Q: An arginine sits among the hydrophobic strand residues of this site on a group-specific protein from Bacillales, the target of a 64-residue minibinder.
Target sequence: MLKRVLLHICIFLLFSPNTMAQTQEIQIFDINQDMVIKHLPISTDIQQEVEYILKGINGVYVKYNPIPNTGLMIRIPLEPTIMVRTQWFDDLVDEVTLIFTDHESPYLMVFDDENKPYFLTFKGDTIKLLTLLNFY
Starting binder: MKVKNRDDIFLFIKTLSYFLKVYKEEGKEELLKRYGDEIEEFIEYFFEDVTVEEFLEYIKELLQ

Here is the predicted structure of the unmutated complex.
Amino acid sequence: MLKRVLLHICIFLLFSPNTMAQTQEIQIFDINQDMVIKHLPISTDIQQEVEYILKGINGVYVKYNPIPNTGLMIRIPLEPTIMVRTQWFDDLVDEVTLIFTDHESPYLMVFDDENKPYFLTFKGDTIKLLTLLNFY
Amino acid sequence: MKVKNRDDIFLFIKTLSYFLKVYKEEGKEELLKRYGDEIEEFIEYFFEDVTVEEFLEYIKELLQ
Repeated sequence: MLKRVLLHICIFLLFSPNTMAQTQEIQIFDINQDMVIKHLPISTDIQQEVEYILKGINGVYVKYNPIPNTGLMIRIPLEPTIMVRTQWFDDLVDEVTLIFTDHESPYLMVFDDENKPYFLTFKGDTIKLLTLLNFY
Repeated sequence: MKVKNRDDIFLFIKTLSYFLKVYKEEGKEELLKRYGDEIEEFIEYFFEDVTVEEFLEYIKELLQ
């Protein structure tokens, strides 16, 4: 039931007003509310902190637990793009989606230049990034 | 596996994670039996030129 409703909601987003990349903005999605709750512009400080996180990539995410009712997904566009060179991913990254769920460490998703998705783990804390995102 | 409609990335992640969980816990045949139509819609919306068989191989690789 819910699965078909989610896909139909996605189709409605196709009919949203013409959205331009007028601002490449960060979106914070609240899993419990099932909606984006906050929009922020990208900034140099946020870009630098995301680069730190990307340099900490240390493996492929493989647990694939179902997304719980609580947590955040944070979509961060990158301008300029960031080159990531690791054994698990080696390409330019134009956005990162960070996934914070209960019961496990955060992980991330990126696309390569052919739009193939990769789910990756990383070392490093996210406290500074979350501070930059939560209060401004 | 080329993804399109990236503006809907939160729906992509949620739906993919759910299919991965069902595959992991109940296997390929049960996933297709229960969600075959939803998988076809998901593929049509989020992927370019990907068959159901190719998607299921991708799922299998992600779980290894």
How do they meet?

A: The binder's opening loop lies by that arginine, target R75, and its first helix crosses the strands toward the loop bearing target Y64. All structures and effects here are computed predictions, unconfirmed by experiment. Each round makes substitutions in the reference, the best binder so far.

Q: What does F10Y's round, F10->Y + E38->D + F42->N, do?

A: Binder F10 lies against target Q27, F29, V36, M73 and R75, E38 meets target K3, and F42 has no stable contact. The variant ranks worse. Y10 keeps those neighbours and hydrogen-bonds to Q27, D38 grazes the target, and N42 stays clear. The hydroxyl may suit this greasy patch poorly, but any of the three could be responsible.

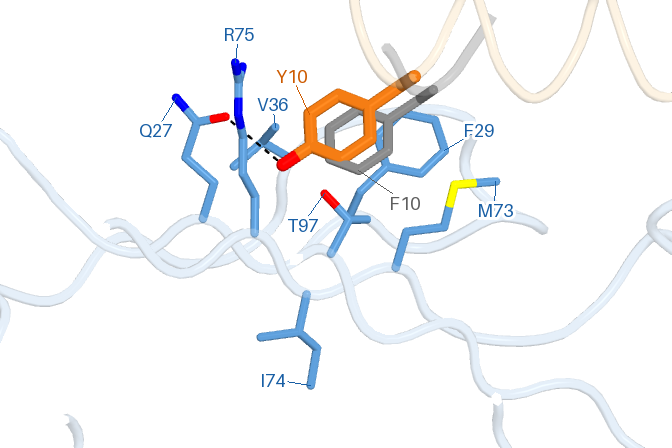
F10->Y by target Q27, F29, M73 and R75, with the old side chain gray, the new orange and the target blue. Only one of the repeated predictions is pictured each time, with dashes for its possible hydrogen bonds; the discussion ignores those that don't recur across predictions.

Q: And I13->N + K24->Y + Y58->M?

A: Binder I13 nestles among target M73, T97, I99, M109 and F119, while K24 and Y58 brush target K63 and P117. Predicted binding is far weaker. The binder shifts, with Y24 on target Y64, M58 on P117 and N13 retaining only M73. A polar amide in a hydrophobic hollow is a plausible cause, though not isolated.

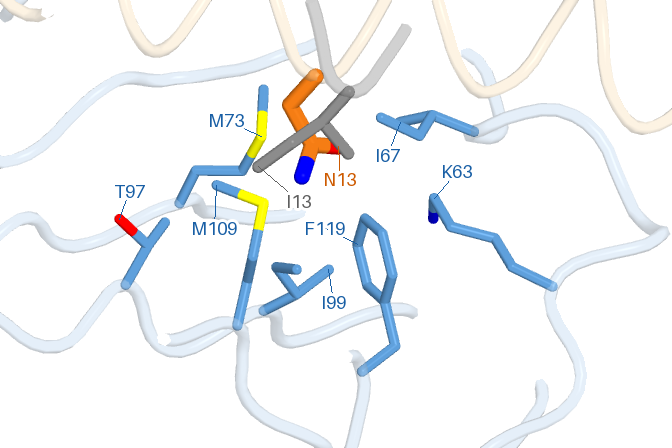
I13->N by target M73, I99, M109 and F119.

Q: What about K2->N + L11->V + I13->Y?

A: Besides I13 in its hollow, this involves binder K2, which skims target E114 and N115, and L11, which touches target C10. The predicted effect is negative. N2 bonds to E114's backbone, V11 loses contact, and Y13 reaches target I67 and Y107 but leaves T97 and M109. The pose moves, perhaps to accommodate the ring.

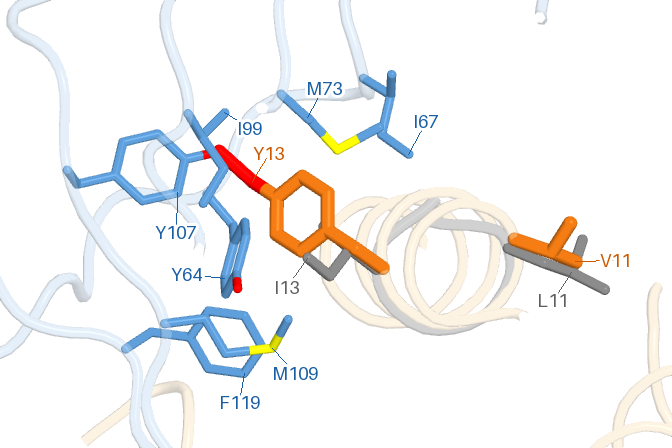
I13->Y and L11->V, with target I67, M73, Y107 and F119.

Q: How does T15->I fare?

A: Binder T15 has no lasting target contact, and the ranking is essentially unchanged. I15 only grazes target L6 and I9, probably too lightly to matter. The starting design remains the reference.

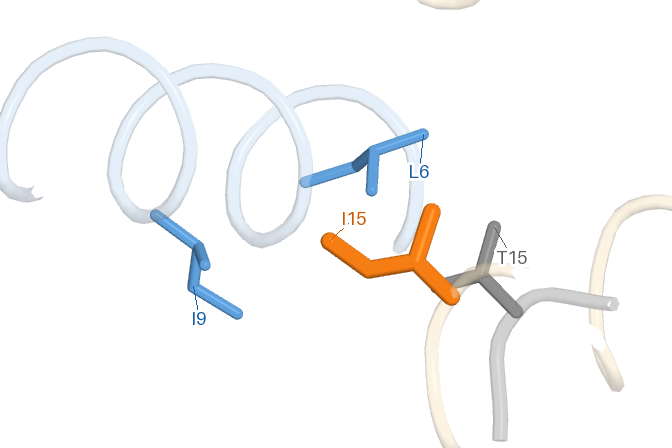
T15->I near target L6 and I9.

Q: What follows from D7->L + L11->I + L62->K?

A: Binder D7 forms a salt bridge with target R75, L11 touches target C10, and L62 rests on target Y64. This combination ranks worse. L7 hardly reaches R75, I11 meets target I9, and K62 stays on Y64. The lost charge pair may contribute, as may the new charge beside Y64.

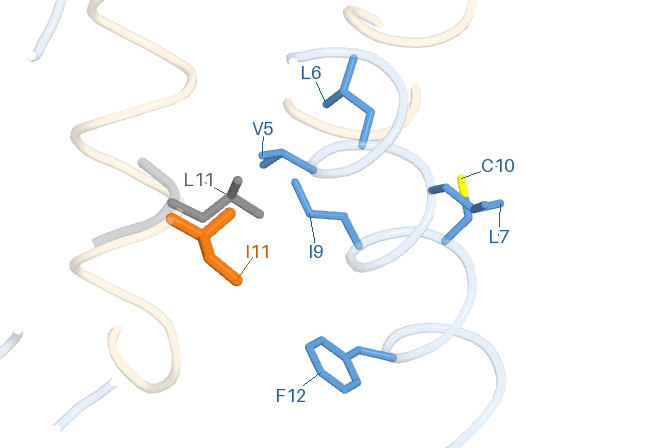
L11->I near target I9 and C10.

Q: What happens with F10->V alone?

A: It replaces the ring spanning the target patch from Q27 to R75, and predicted binding is weaker. V10 keeps only F29 and M73, and binder K14 also loses F29. Valine is hydrophobic but apparently too small to cover this surface.

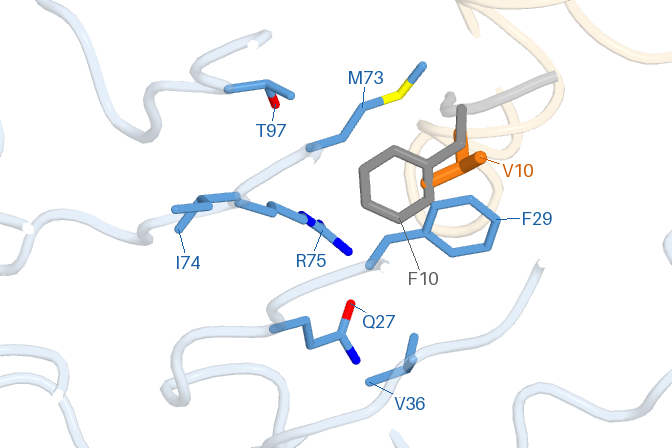
F10->V by target F29, V36, M73 and R75.

Q: And F10->A + F12->R + K24->R?

A: Alongside F10 on its patch, binder F12 leans on target M109 and P117, and K24 brushes target K63. The variant ranks far worse. No reliable pose emerges, so new contacts cannot be read. Removing two rings from hydrophobic surfaces is a likely cause.

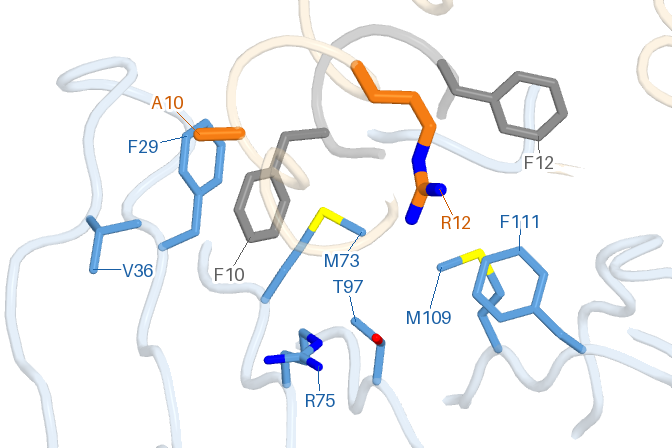
F10->A and F12->R, with target F29, M73, M109 and F111.

Q: What does E38->F do?

A: Binder E38 sits against target K3, and the predicted effect is neutral. F38 finds no steady partner, and other binder contacts with target K3, C10 and L14 vanish, suggesting that this N-terminal stretch contributes little.

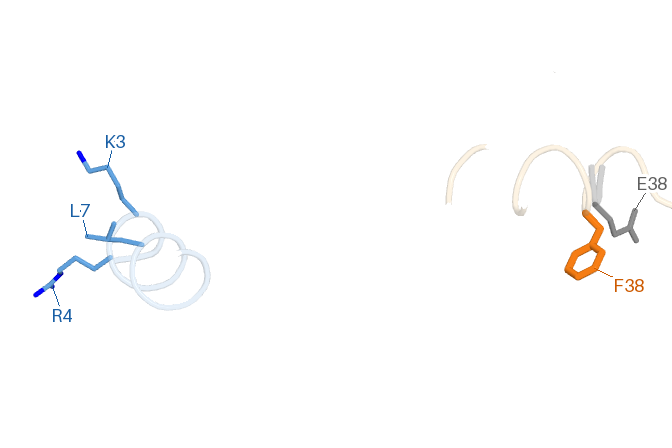
E38->F near target K3, R4 and L7.

Q: How about K2->R + F10->K + Y35->V?

A: Binder K2 skims target E114 and N115, F10 covers its patch, and Y35 touches target K3. Predicted binding is much weaker, and the complex cannot be modelled with confidence. Lysine would bring positive charge beside target R75 and remove the ring, though its share of the loss is unknown.

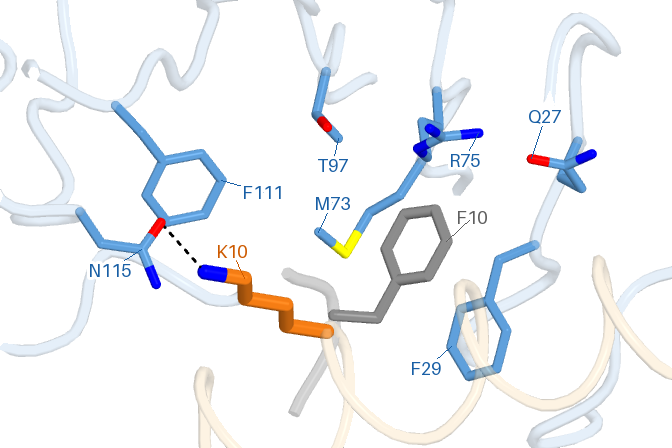
F10->K by target F29, M73 and R75.

Q: What comes of Y45->E?

A: Binder Y45, on the second helix, rests on target L14. The variant ranks better and becomes the reference. E45 touches target L2, and several contacts with the N-terminal stretch disappear. Binder D7 gains a hydrogen bond to target R75 involving backbone, and R6 packs against target E95. The main interface may settle better, but the link is indirect.

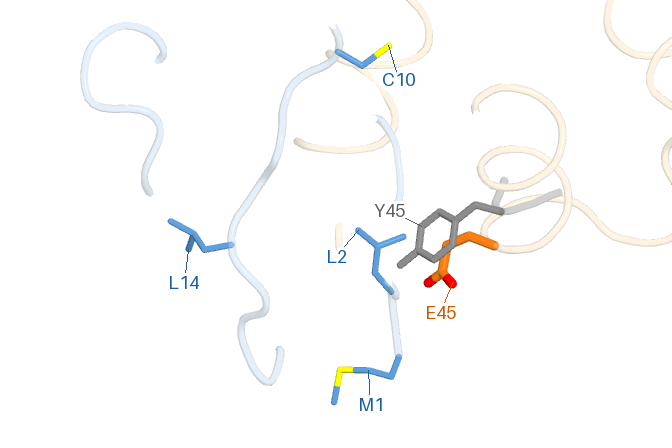
Y45->E near target L2 and L14.

Q: And K21->S?

A: Binder K21 lies against target P66. The predicted effect is positive, so this is carried forward too. S21 still touches P66, while binder Y58 now packs against target P117 and E61 forms a salt bridge with target K116. A shorter side chain may let the third helix seat more closely.

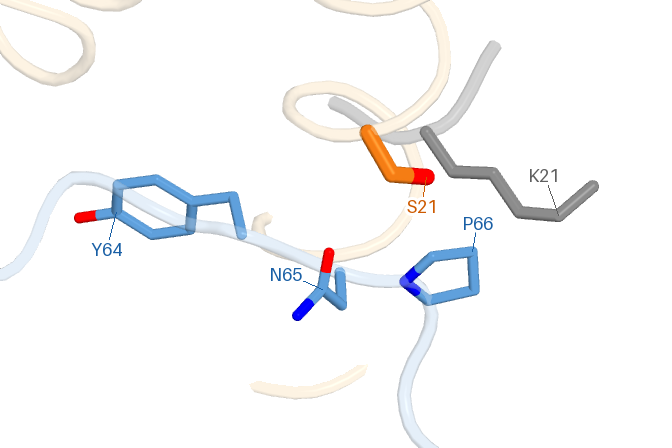
K21->S by target Y64, N65 and P66.

Q: What about Y18->F + L20->V + I59->A?

A: Of these binder residues, only L20 steadily touches the target, at Y64. Predicted binding is stronger, and all three join the reference. V20 stays on Y64, while F18 and A59 remain off the interface. The contacts explain neither the gain nor which substitution supplies it.

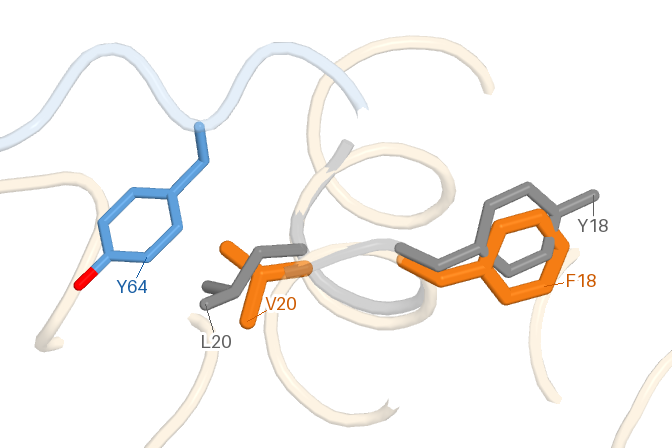
L20->V and Y18->F, with target Y64.

Q: How does M1->E + F10->S + V20->M fare?

A: Binder M1 grazes target N115, K116 and P117, F10 covers its patch, and V20 meets target Y64. The predicted effect is strongly negative, leaving no dependable pose. A small, polar serine would uncover the patch, consistent with the other F10 variants, though its companions may contribute.

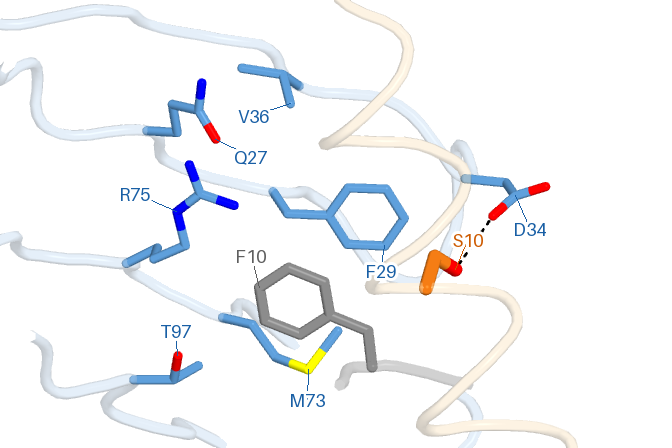
F10->S by target F29, V36, M73 and R75.

Q: What does R6->K do?

A: Binder R6 makes a backbone hydrogen bond with target R75, a salt bridge with D94, a hydrogen bond with N115 and a contact with F111. The variant ranks about level, so the reference stands. K6 preserves everything but the salt bridge, which therefore seems dispensable.

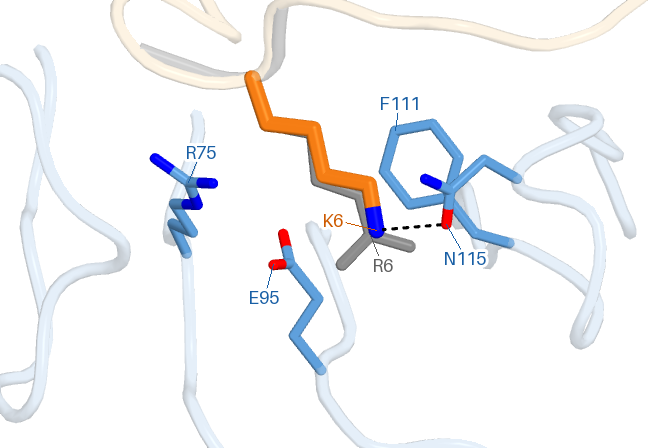
R6->K by target R75, F111 and N115, with the old binder overlaid on the new pose.

Q: And R6->Y?

A: The same network with target R75, D94, F111 and N115 is involved, and this time the design ranks much worse. The pose shifts, Y6 lies on target Q27 and R75, and binder V3 loses its hold on F111 and N115. A rigid, neutral ring apparently cannot anchor the loop as a long, flexible, positive side chain does.

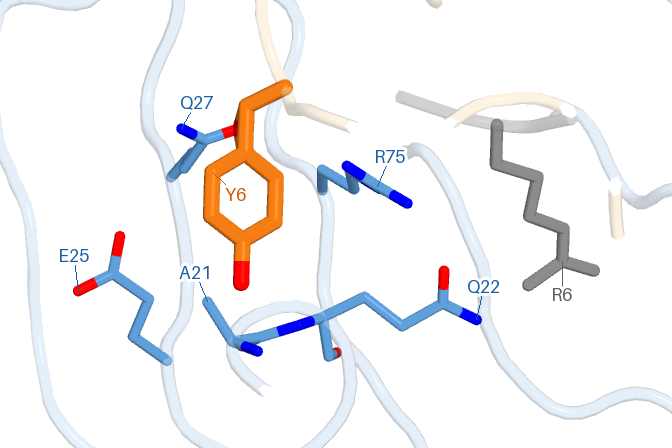
R6->Y by target Q27 and R75, with the old binder overlaid on the new pose.

Q: What happens with Y58->K?

A: In the reference, binder Y58 lies against target K116 and P117 and hydrogen-bonds to P117's backbone. Predicted binding weakens greatly. K58 holds no steady contact, and the E61 salt bridge goes, as do hydrogen bonds from binder V3 and K24. Lysine probably lacks the flat face that suits proline, and may repel K116.

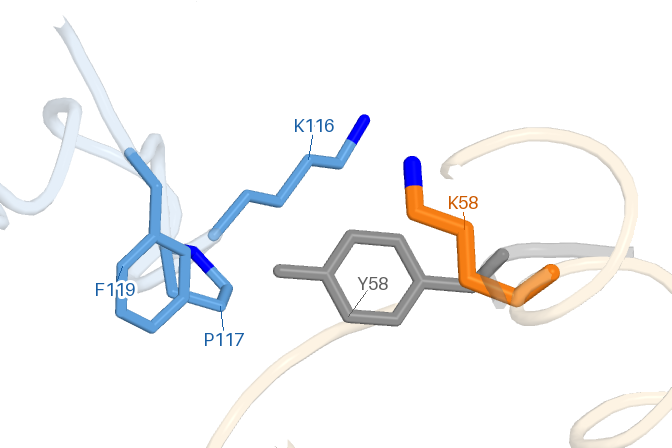
Y58->K by target K116, P117 and F119.

Q: Which design is best overall?

A: The one carrying Y18->F + L20->V + K21->S + Y45->E + I59->A, which ranks far better than the start and has a confidently predicted interface.
Final binder: MKVKNRDDIFLFIKTLSFFVSVYKEEGKEELLKRYGDEIEEFIEEFFEDVTVEEFLEYAKELLQ

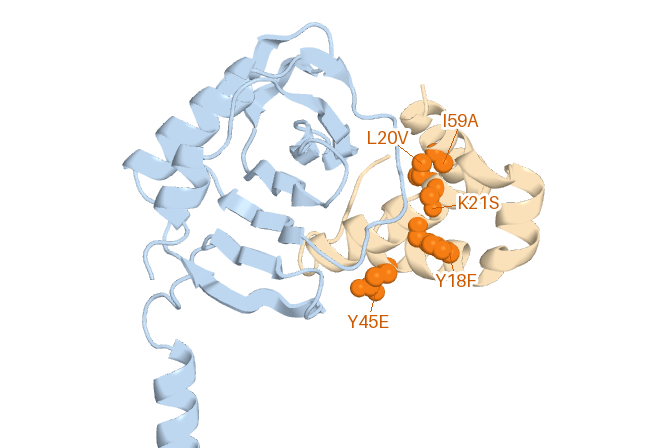
The final complex, with the target pale blue, the binder pale orange and the substituted side chains as orange spheres.

Q: So what does this target want from a binder?

A: The predictions favor hydrophobic cover for its strands: phenylalanine at binder position 10 over target F29, V36, M73 and R75, and, on evidence from combined substitutions, isoleucine at 13 and phenylalanine at 12 by target M109. They favor arginine or lysine at binder 6, where the loop grips target F111 and N115, and tyrosine at 58 on target P117. Beside target Y64 and P66, the best design has compact residues at 20 and 21. Glutamate outranks tyrosine at binder 45, and contacts with the target's N-terminal stretch appear expendable. The predictions argue against small or charged residues at 10, tyrosine at 6, lysine at 58 and, less certainly, asparagine or tyrosine at 13.